The target is a ubiquitin-like domain-containing protein from Glomeromycetes.

Target sequence: MANITLKCLIIPSGQFNGLSQNNLTLIITLPRNGAVTTLQTAIQNQLGPPYNNIPLDIRQVYYPGSVDEKRMQPQALISAYFEGDPPTDLYHVVASPIPPPSY

Starting nanobody, numbered sequentially along its chain: EVQLVESGGGLVQPGGSLRLSCAASGYTSSILAMGWYRQAPGKGREFVAAIYFGGITDYADSVKGRFTISRDNSKNTVYLQMNSLRAEDTAVYYCAASTTVDFAYAYWGQGTQVTVSS

The predicted pose of the binder on its target:
Amino acid sequence: MANITLKCLIIPSGQFNGLSQNNLTLIITLPRNGAVTTLQTAIQNQLGPPYNNIPLDIRQVYYPGSVDEKRMQPQALISAYFEGDPPTDLYHVVASPIPPPSY
Amino acid sequence: EVQLVESGGGLVQPGGSLRLSCAASGYTSSILAMGWYRQAPGKGREFVAAIYFGGITDYADSVKGRFTISRDNSKNTVYLQMNSLRAEDTAVYYCAASTTVDFAYAYWGQGTQVTVSS
Repeated sequence: MANITLKCLIIPSGQFNGLSQNNLTLIITLPRNGAVTTLQTAIQNQLGPPYNNIPLDIRQVYYPGSVDEKRMQPQALISAYFEGDPPTDLYHVVASPIPPPSY
Repeated sequence: EVQLVESGGGLVQPGGSLRLSCAASGYTSSILAMGWYRQAPGKGREFVAAIYFGGITDYADSVKGRFTISRDNSKNTVYLQMNSLRAEDTAVYYCAASTTVDFAYAYWGQGTQVTVSS
């Protein structure tokens, strides 16, 4: 119902090592009752081709501040991880590419 | 500012193992990533492995499956466990750290020599 605005830090590992260093911070606004998969899609859309179909590992953080991180489960609601509006001066999530299966 | 000190290098036979350590001091709470680069004589410096804030790791293809990067936050120390070493792993290994969200590595250690030879 209500929206949440999340500041996302993109980890330039693996398939993201071609991203410009200027493009590693994303601001995402979406419904707080949306699933984490909705957050993944929003991040992918903002990154755009060729990065927009790369599966993401998304973790809750509070940077700068806590060093603890918490993996966000894809089917969980965003509101399960964030009580209220997070501070705008912190990063709230980090996203990294999930590597393709190796053979 | 951040200071980095590597240790753990040495001479090892092919197939052997070494563990490198990188101890960070100074403004360590600002570190977003720590990584290992290496430079063989006459070659450019190449990426080996990195560990990012949040625990996310990355490896050069040439070391995947053989090297493992890890971090001990209570000691502000990053480790590189190197197994199944080969002659081509011979290099000076440098620890590096980034404190900015563009992940530019501004802080470097002095390096530790790893030599893999019979």

Every structure and binding outcome here comes from prediction, not measurement.

The first trial is I56R/D58I/A104R. In the binder's CDR2, I56 rests on target I11 and S96, while D58 lies against target S13 and hydrogen-bonds to the G14 backbone. In CDR3, A104 grazes target Q21. The predicted outcome is a strongly destabilized complex. No reliable binding mode emerges. Exchanging nonpolar and charged character at two contact positions is a plausible cause, though the three effects cannot be separated.

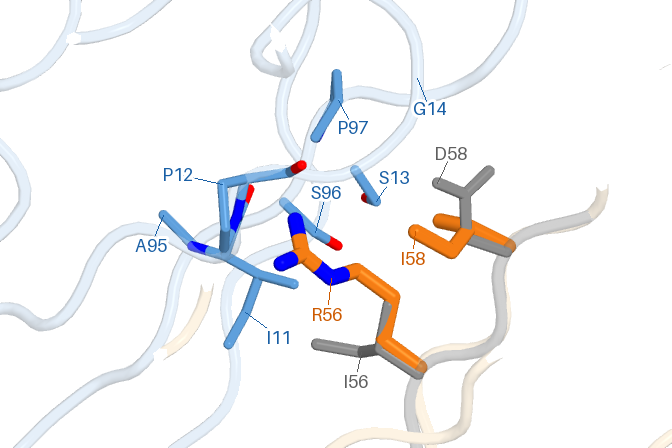
I56R/D58I laid onto the earlier pose, with old side chains gray, new ones orange, and target residues, including I11, S13, G14 and S96, blue. In every panel, a dashed line is a polar contact in that particular model; the text goes by what most predictions agree on, which may be fewer bonds.

Trial 2 applies G54L/D102G to the starting design. The backbone of G54, in CDR2, hydrogen-bonds to target R59, and D102, in CDR3, meets target Q21 through packing and a backbone hydrogen bond. The pair is expected to hurt binding badly. The nanobody cannot be placed with confidence, so added bulk at 54 and a floppier CDR3 both remain possible explanations.

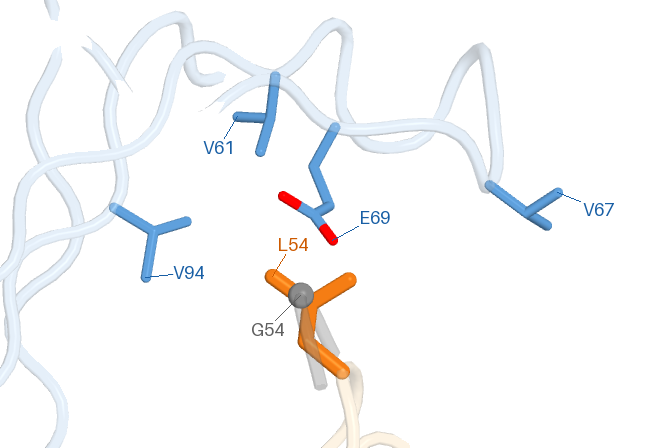
G54L beside target V61, V67, E69 and V94.

Trial 3 is S30L/I56L/D102W. The backbone of S30, in CDR1, hydrogen-bonds to target Y63; binder I56 touches target I11 and S96, and binder D102 touches target Q21. The computed verdict is strongly destabilizing. Again the binding mode is uncertain. Trading small polar residues for large nonpolar ones may disturb the loops that supply backbone hydrogen bonds.

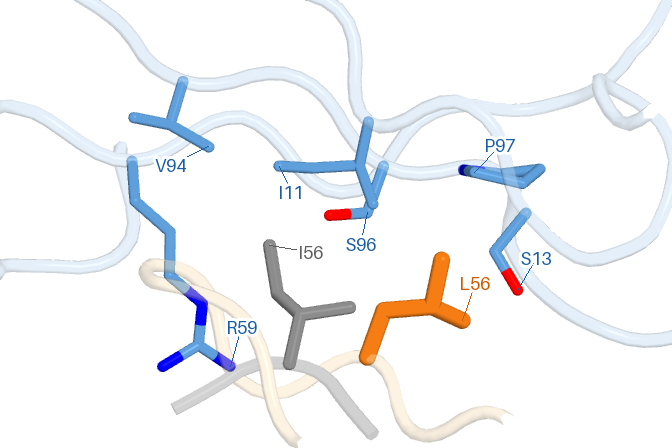
I56L among target I11, R59, V94 and S96.

Trial 4 makes the single mutation L32W in CDR1, where leucine leans on target Y63. The modelled outcome is a less stable complex. There is no trustworthy pose from which to read contacts, but the larger indole ring may not fit the interface as currently arranged.

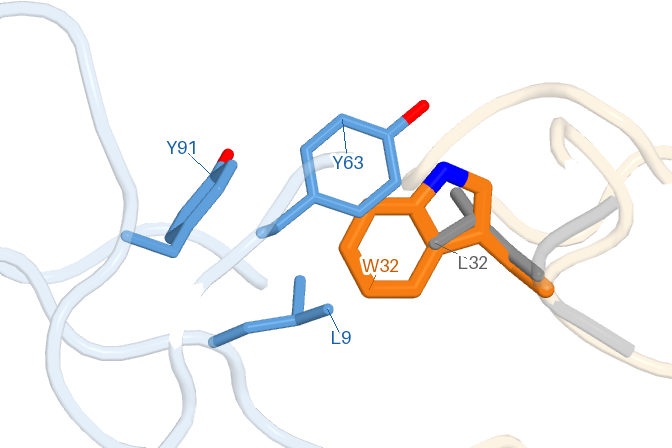
L32W near target L9, Y63 and Y91.

Trial 5, V101F, replaces a CDR3 valine that sits against target L9 and Y91. It is predicted to hurt binding, and the starting sequence remains the best design so far. Phenylalanine keeps both partners and also reaches target Y63, so the contacts alone do not explain the loss.

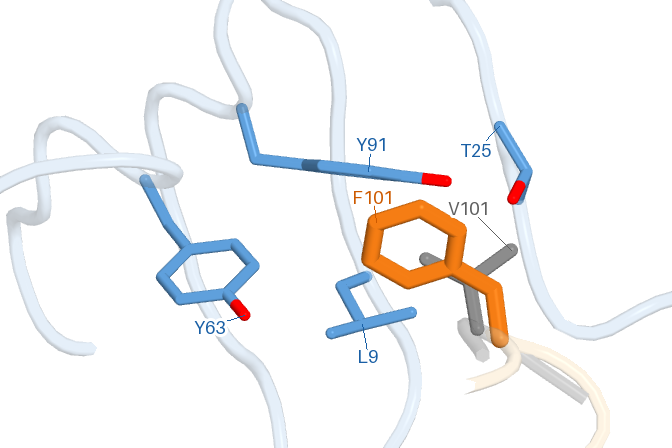
V101F with target L9, T25, Y63 and Y91.

Trial 6 is F53I/I56Y/V101P. In CDR2, F53 covers target L9, V61, Y63 and V94, and I56 meets target I11 and S96; in CDR3, V101 meets target L9 and Y91. The predicted verdict is stabilizing, and all three mutations are carried forward.

Binder I53 keeps the old partners except V61. Binder Y56 extends to target D57, R59 and V94, hydrogen-bonding to the D57 side chain and the backbones of D57 and V94. Binder P101 shifts to target N23 and pairs its backbone with that of target L24. Elsewhere, binder L32 gains target L9, binder R71 forms a salt bridge with target E69, and binder F103 loses target I11. A smaller residue at 53 and a stiffer CDR3 may let the nanobody settle differently, but no single mutation can take the credit.

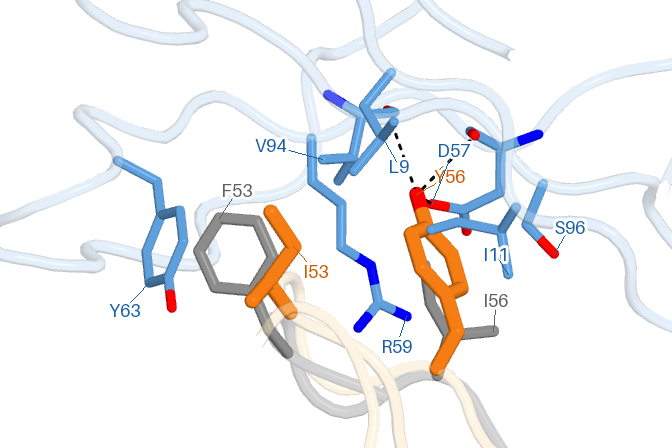
I56Y/F53I against target L9, I11, D57, R59, Y63 and V94.

Trial 7 applies G54L/P101V to this new design. Binder G54 bonds through its backbone to target R59, and binder P101 engages target N23 and L24. The change is expected to weaken binding greatly and is dropped. No dependable pose is found. Losing proline's restraint on the loop could be responsible, as could the leucine in this setting.

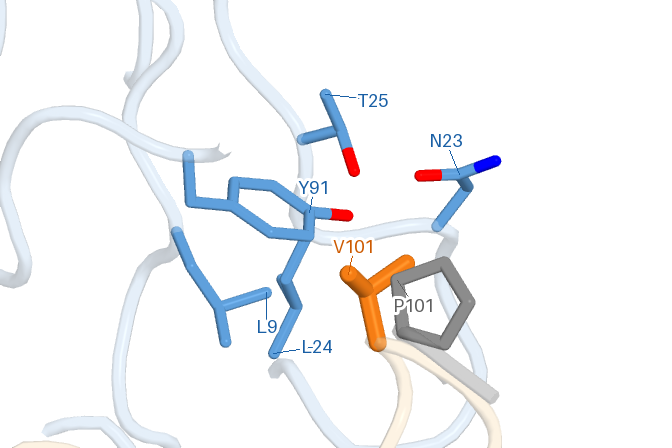
P101V laid onto the earlier pose, near target N23, L24, T25 and Y91.

Trial 8 is L32N/I53M. Both original residues touch target L9 and Y63, and I53 also reaches target V94. The computed verdict is severely destabilizing. The new contacts cannot be assigned. A polar amide probably suits this largely nonpolar patch poorly, and flexible methionine may fill it less snugly than branched isoleucine.

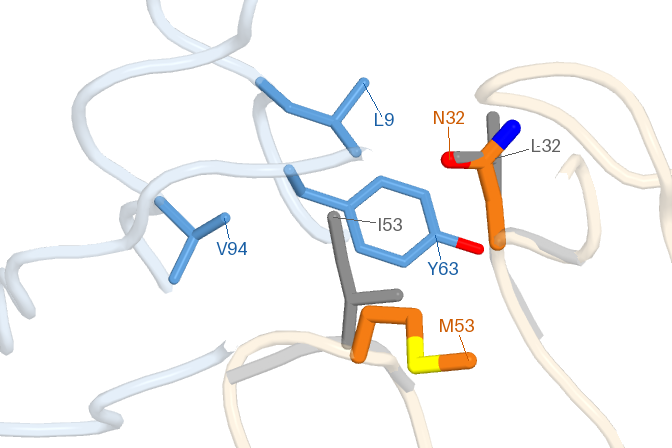
I53M/L32N laid onto the earlier pose, with target L9, Y63 and V94.

Trial 9 is S29Y/I53K/G55D. In CDR1, S29 brushes target Y63 and P64. In CDR2, I53 lies on target L9, Y63 and V94, while G55 only skims target R59 and E69. The predicted outcome is a destabilized complex. Binder Y29 packs against Y63 and P64, but K53 now touches only target V61 and V94, and D55 sits near the like charge of target E69. Binder L32, Y52 and D58 lose their packing with target Y63, P12 and S13, respectively. Repulsion and a charge on nonpolar surface likely outweigh whatever the tyrosine adds.

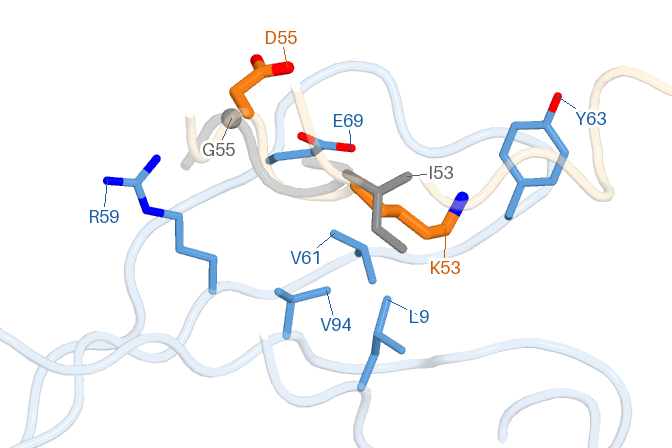
I53K/G55D among target R59, V61, Y63, E69 and V94.

Trial 10 is G54N/D102N/F103V. Binder G54 hydrogen-bonds to target R59 and binder D102 touches target Q21, while F103, in CDR3, nestles against target L9, P12 and L24. The combination is predicted to hurt binding greatly. With no credible pose the cause is open, although shrinking the aromatic side chain is a reasonable suspect.

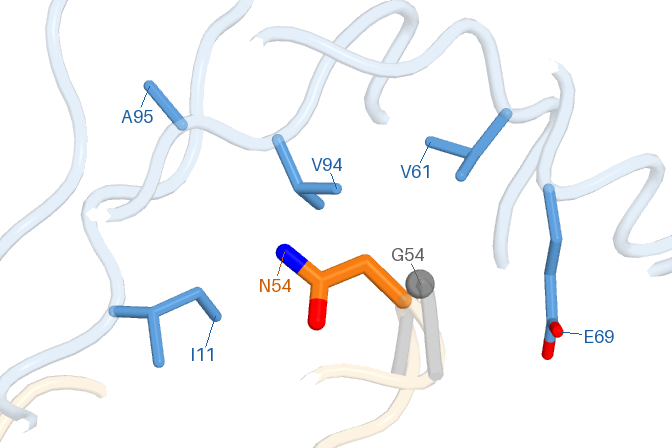
G54N laid onto the earlier pose, beside target V61, E69 and V94.

Trial 11, F103T, changes only the ring that rests on target L9, P12 and L24. The modelled verdict is destabilizing, so the trial 6 variant remains the best design so far. Threonine makes no lasting contact with the target. Binder L32 also loses target L9 and Y63, and binder I53 loses Y63, suggesting that the phenylalanine is an anchor that helps seat the other loops.

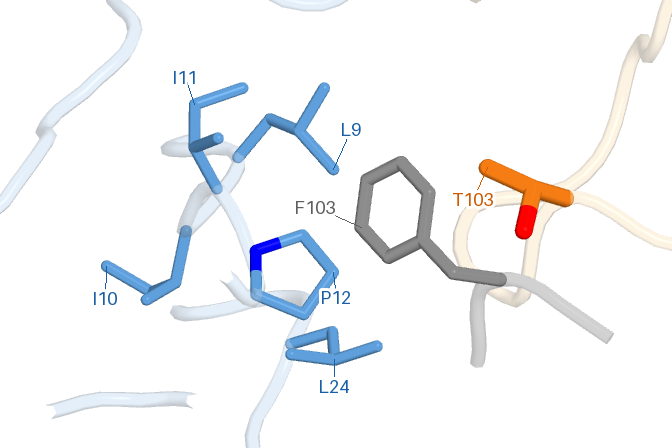
F103T facing target L9, I11, P12 and L24.

Trial 12, Y56I, restores the starting residue where tyrosine spans target I11, D57, R59, V94 and S96 and hydrogen-bonds to D57 and V94. The predicted outcome is a more stable complex, and the mutation is kept. Isoleucine touches target I11, V94 and S96 without those bonds, which perhaps never repaid the cost of stripping water from the polar groups. The design now differs from the start only by F53I/V101P, so that pair is enough for a predicted gain.

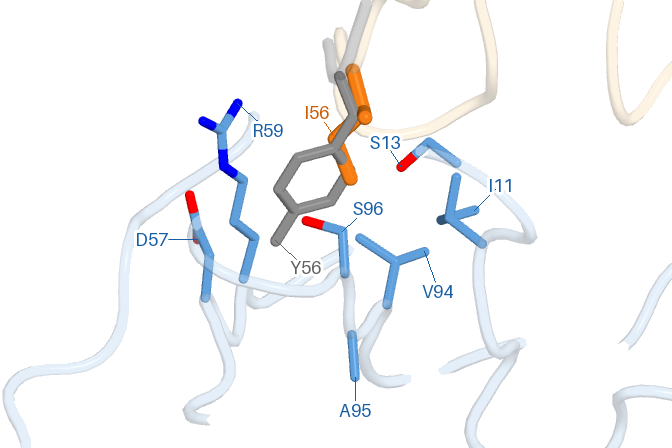
Y56I with target I11, D57, R59, V94 and S96.

Trial 13 is S29V, at a CDR1 serine whose backbone now hydrogen-bonds to target Y63. It is expected to hurt binding and is not kept. Valine finds no steady partner, the backbone bond from binder I31 to Y63 disappears, and binder I53 leaves target L9 and V94. A beta-branched side chain may bend CDR1 away from its bonding conformation.

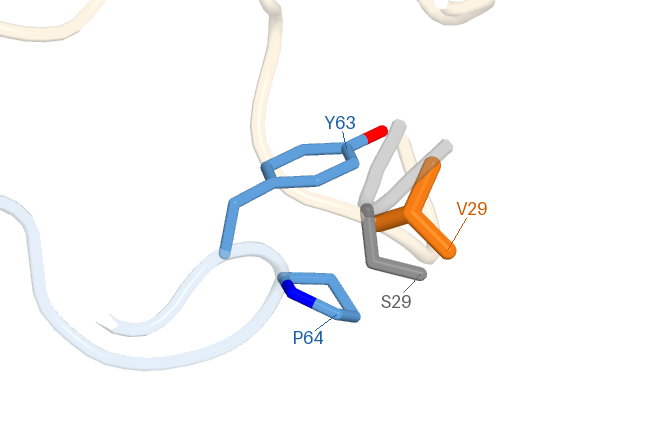
S29V next to target Y63 and P64.

Trial 14 is D102F. This CDR3 aspartate touches target Q21 and N22, and its backbone bonds to that of Q21. The computed verdict is strongly destabilizing. Phenylalanine retains only the packing with Q21. Binder L32 trades target Y63 for Y91, and binder S29 and I31 lose their backbone bonds to Y63. A bulky ring at this polar edge appears to shift the nanobody enough to unsettle CDR1.

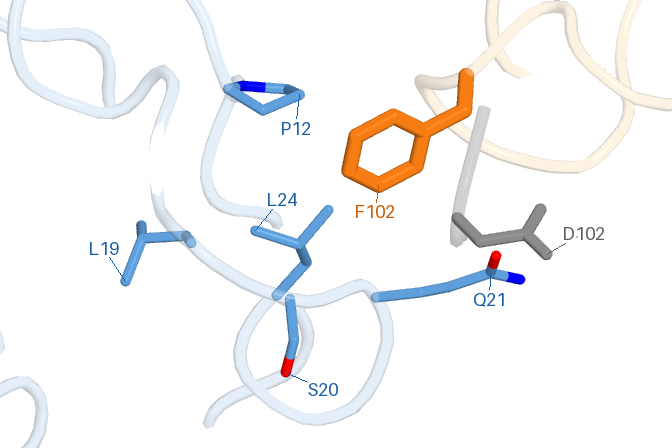
D102F, with the old binder laid onto the new pose, near target L19, S20, Q21 and L24.

Trial 15 applies L32W to the best design so far, from trial 12, in which the leucine touches target L9 and Y63. The predicted outcome is a stabilized complex, and tryptophan is carried forward. Its ring spans target L9, Y63, P64 and Y91. Binder S30 gains packing with Y63, binder P101 with Y91, and binder K75 hydrogen-bonds to the target V67 backbone, while the backbone bonds of binder S29 and P101 are lost. The same mutation was unfavorable in trial 4, and the backgrounds differ only by F53I/V101P, which plausibly makes room for the indole.

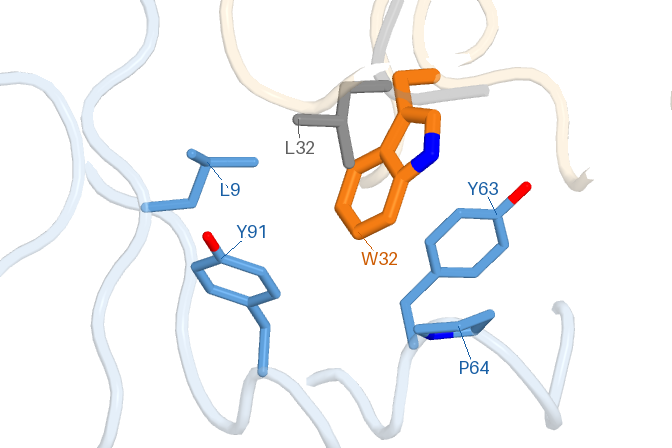
L32W among target L9, Y63, P64 and Y91.

Trial 16 is S30E/G54L. Binder S30 rests against target Y63, and binder G54 has its backbone bond to target R59. The pair is predicted to help binding, and both mutations are kept. Glutamate hydrogen-bonds to Y63 and touches target P64. Leucine gives up the backbone bond and lies against target R59, E69 and V94. Binder I31 loses its bond to Y63, and binder I53 and I56 lose contact with V94 and R59, respectively. Either mutation may drive the gain. The earlier setbacks involving G54L may therefore reflect its companion mutations or a different background.

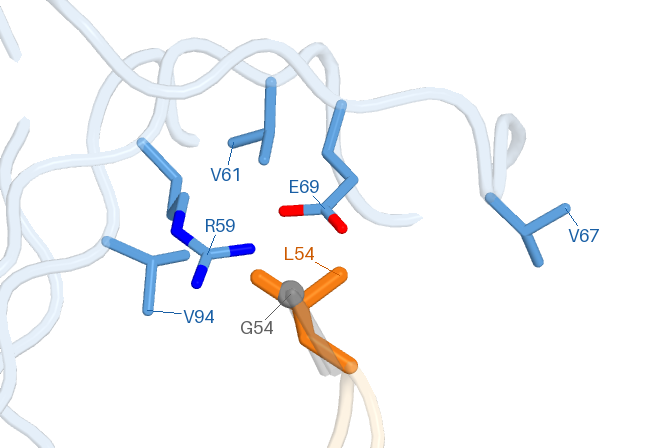
G54L with target R59, V61, V67, E69 and V94.

The best design overall carries S30E/L32W/F53I/G54L/V101P. It has a confidently modelled interface and is predicted to bind far better than the start.

Final sequence: EVQLVESGGGLVQPGGSLRLSCAASGYTSEIWAMGWYRQAPGKGREFVAAIYILGITDYADSVKGRFTISRDNSKNTVYLQMNSLRAEDTAVYYCAASTTPDFAYAYWGQGTQVTVSS

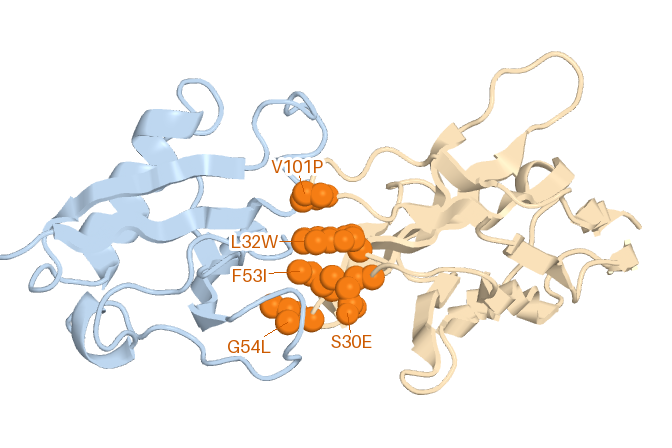
The whole final complex, with the target pale blue, the binder pale orange, and side chains that differ from the start as orange spheres.

The predictions favor a binder that covers target L9, I11, P12, Y63, Y91 and V94 with well-fitted nonpolar side chains. On the binder, that means an aromatic anchor at 103, isoleucine at 53 together with proline at 101, and, once that pair is present, tryptophan at 32. Position 56 does better with isoleucine than with tyrosine, and leucine at 54 is favored in combination with glutamate at 30. Binder Y52, never varied, stays on target I11 and P12, while the aspartates at 58 and 102 meet the polar edges at target S13, G14 and Q21.

The predictions disfavor threonine at binder position 103, phenylalanine at 101 or 102, and valine at 29. Less certainly, because these were only tried in combination, they argue against positive charge at 53 or 56, a small polar residue at 32, and an acid at 55 beside target E69.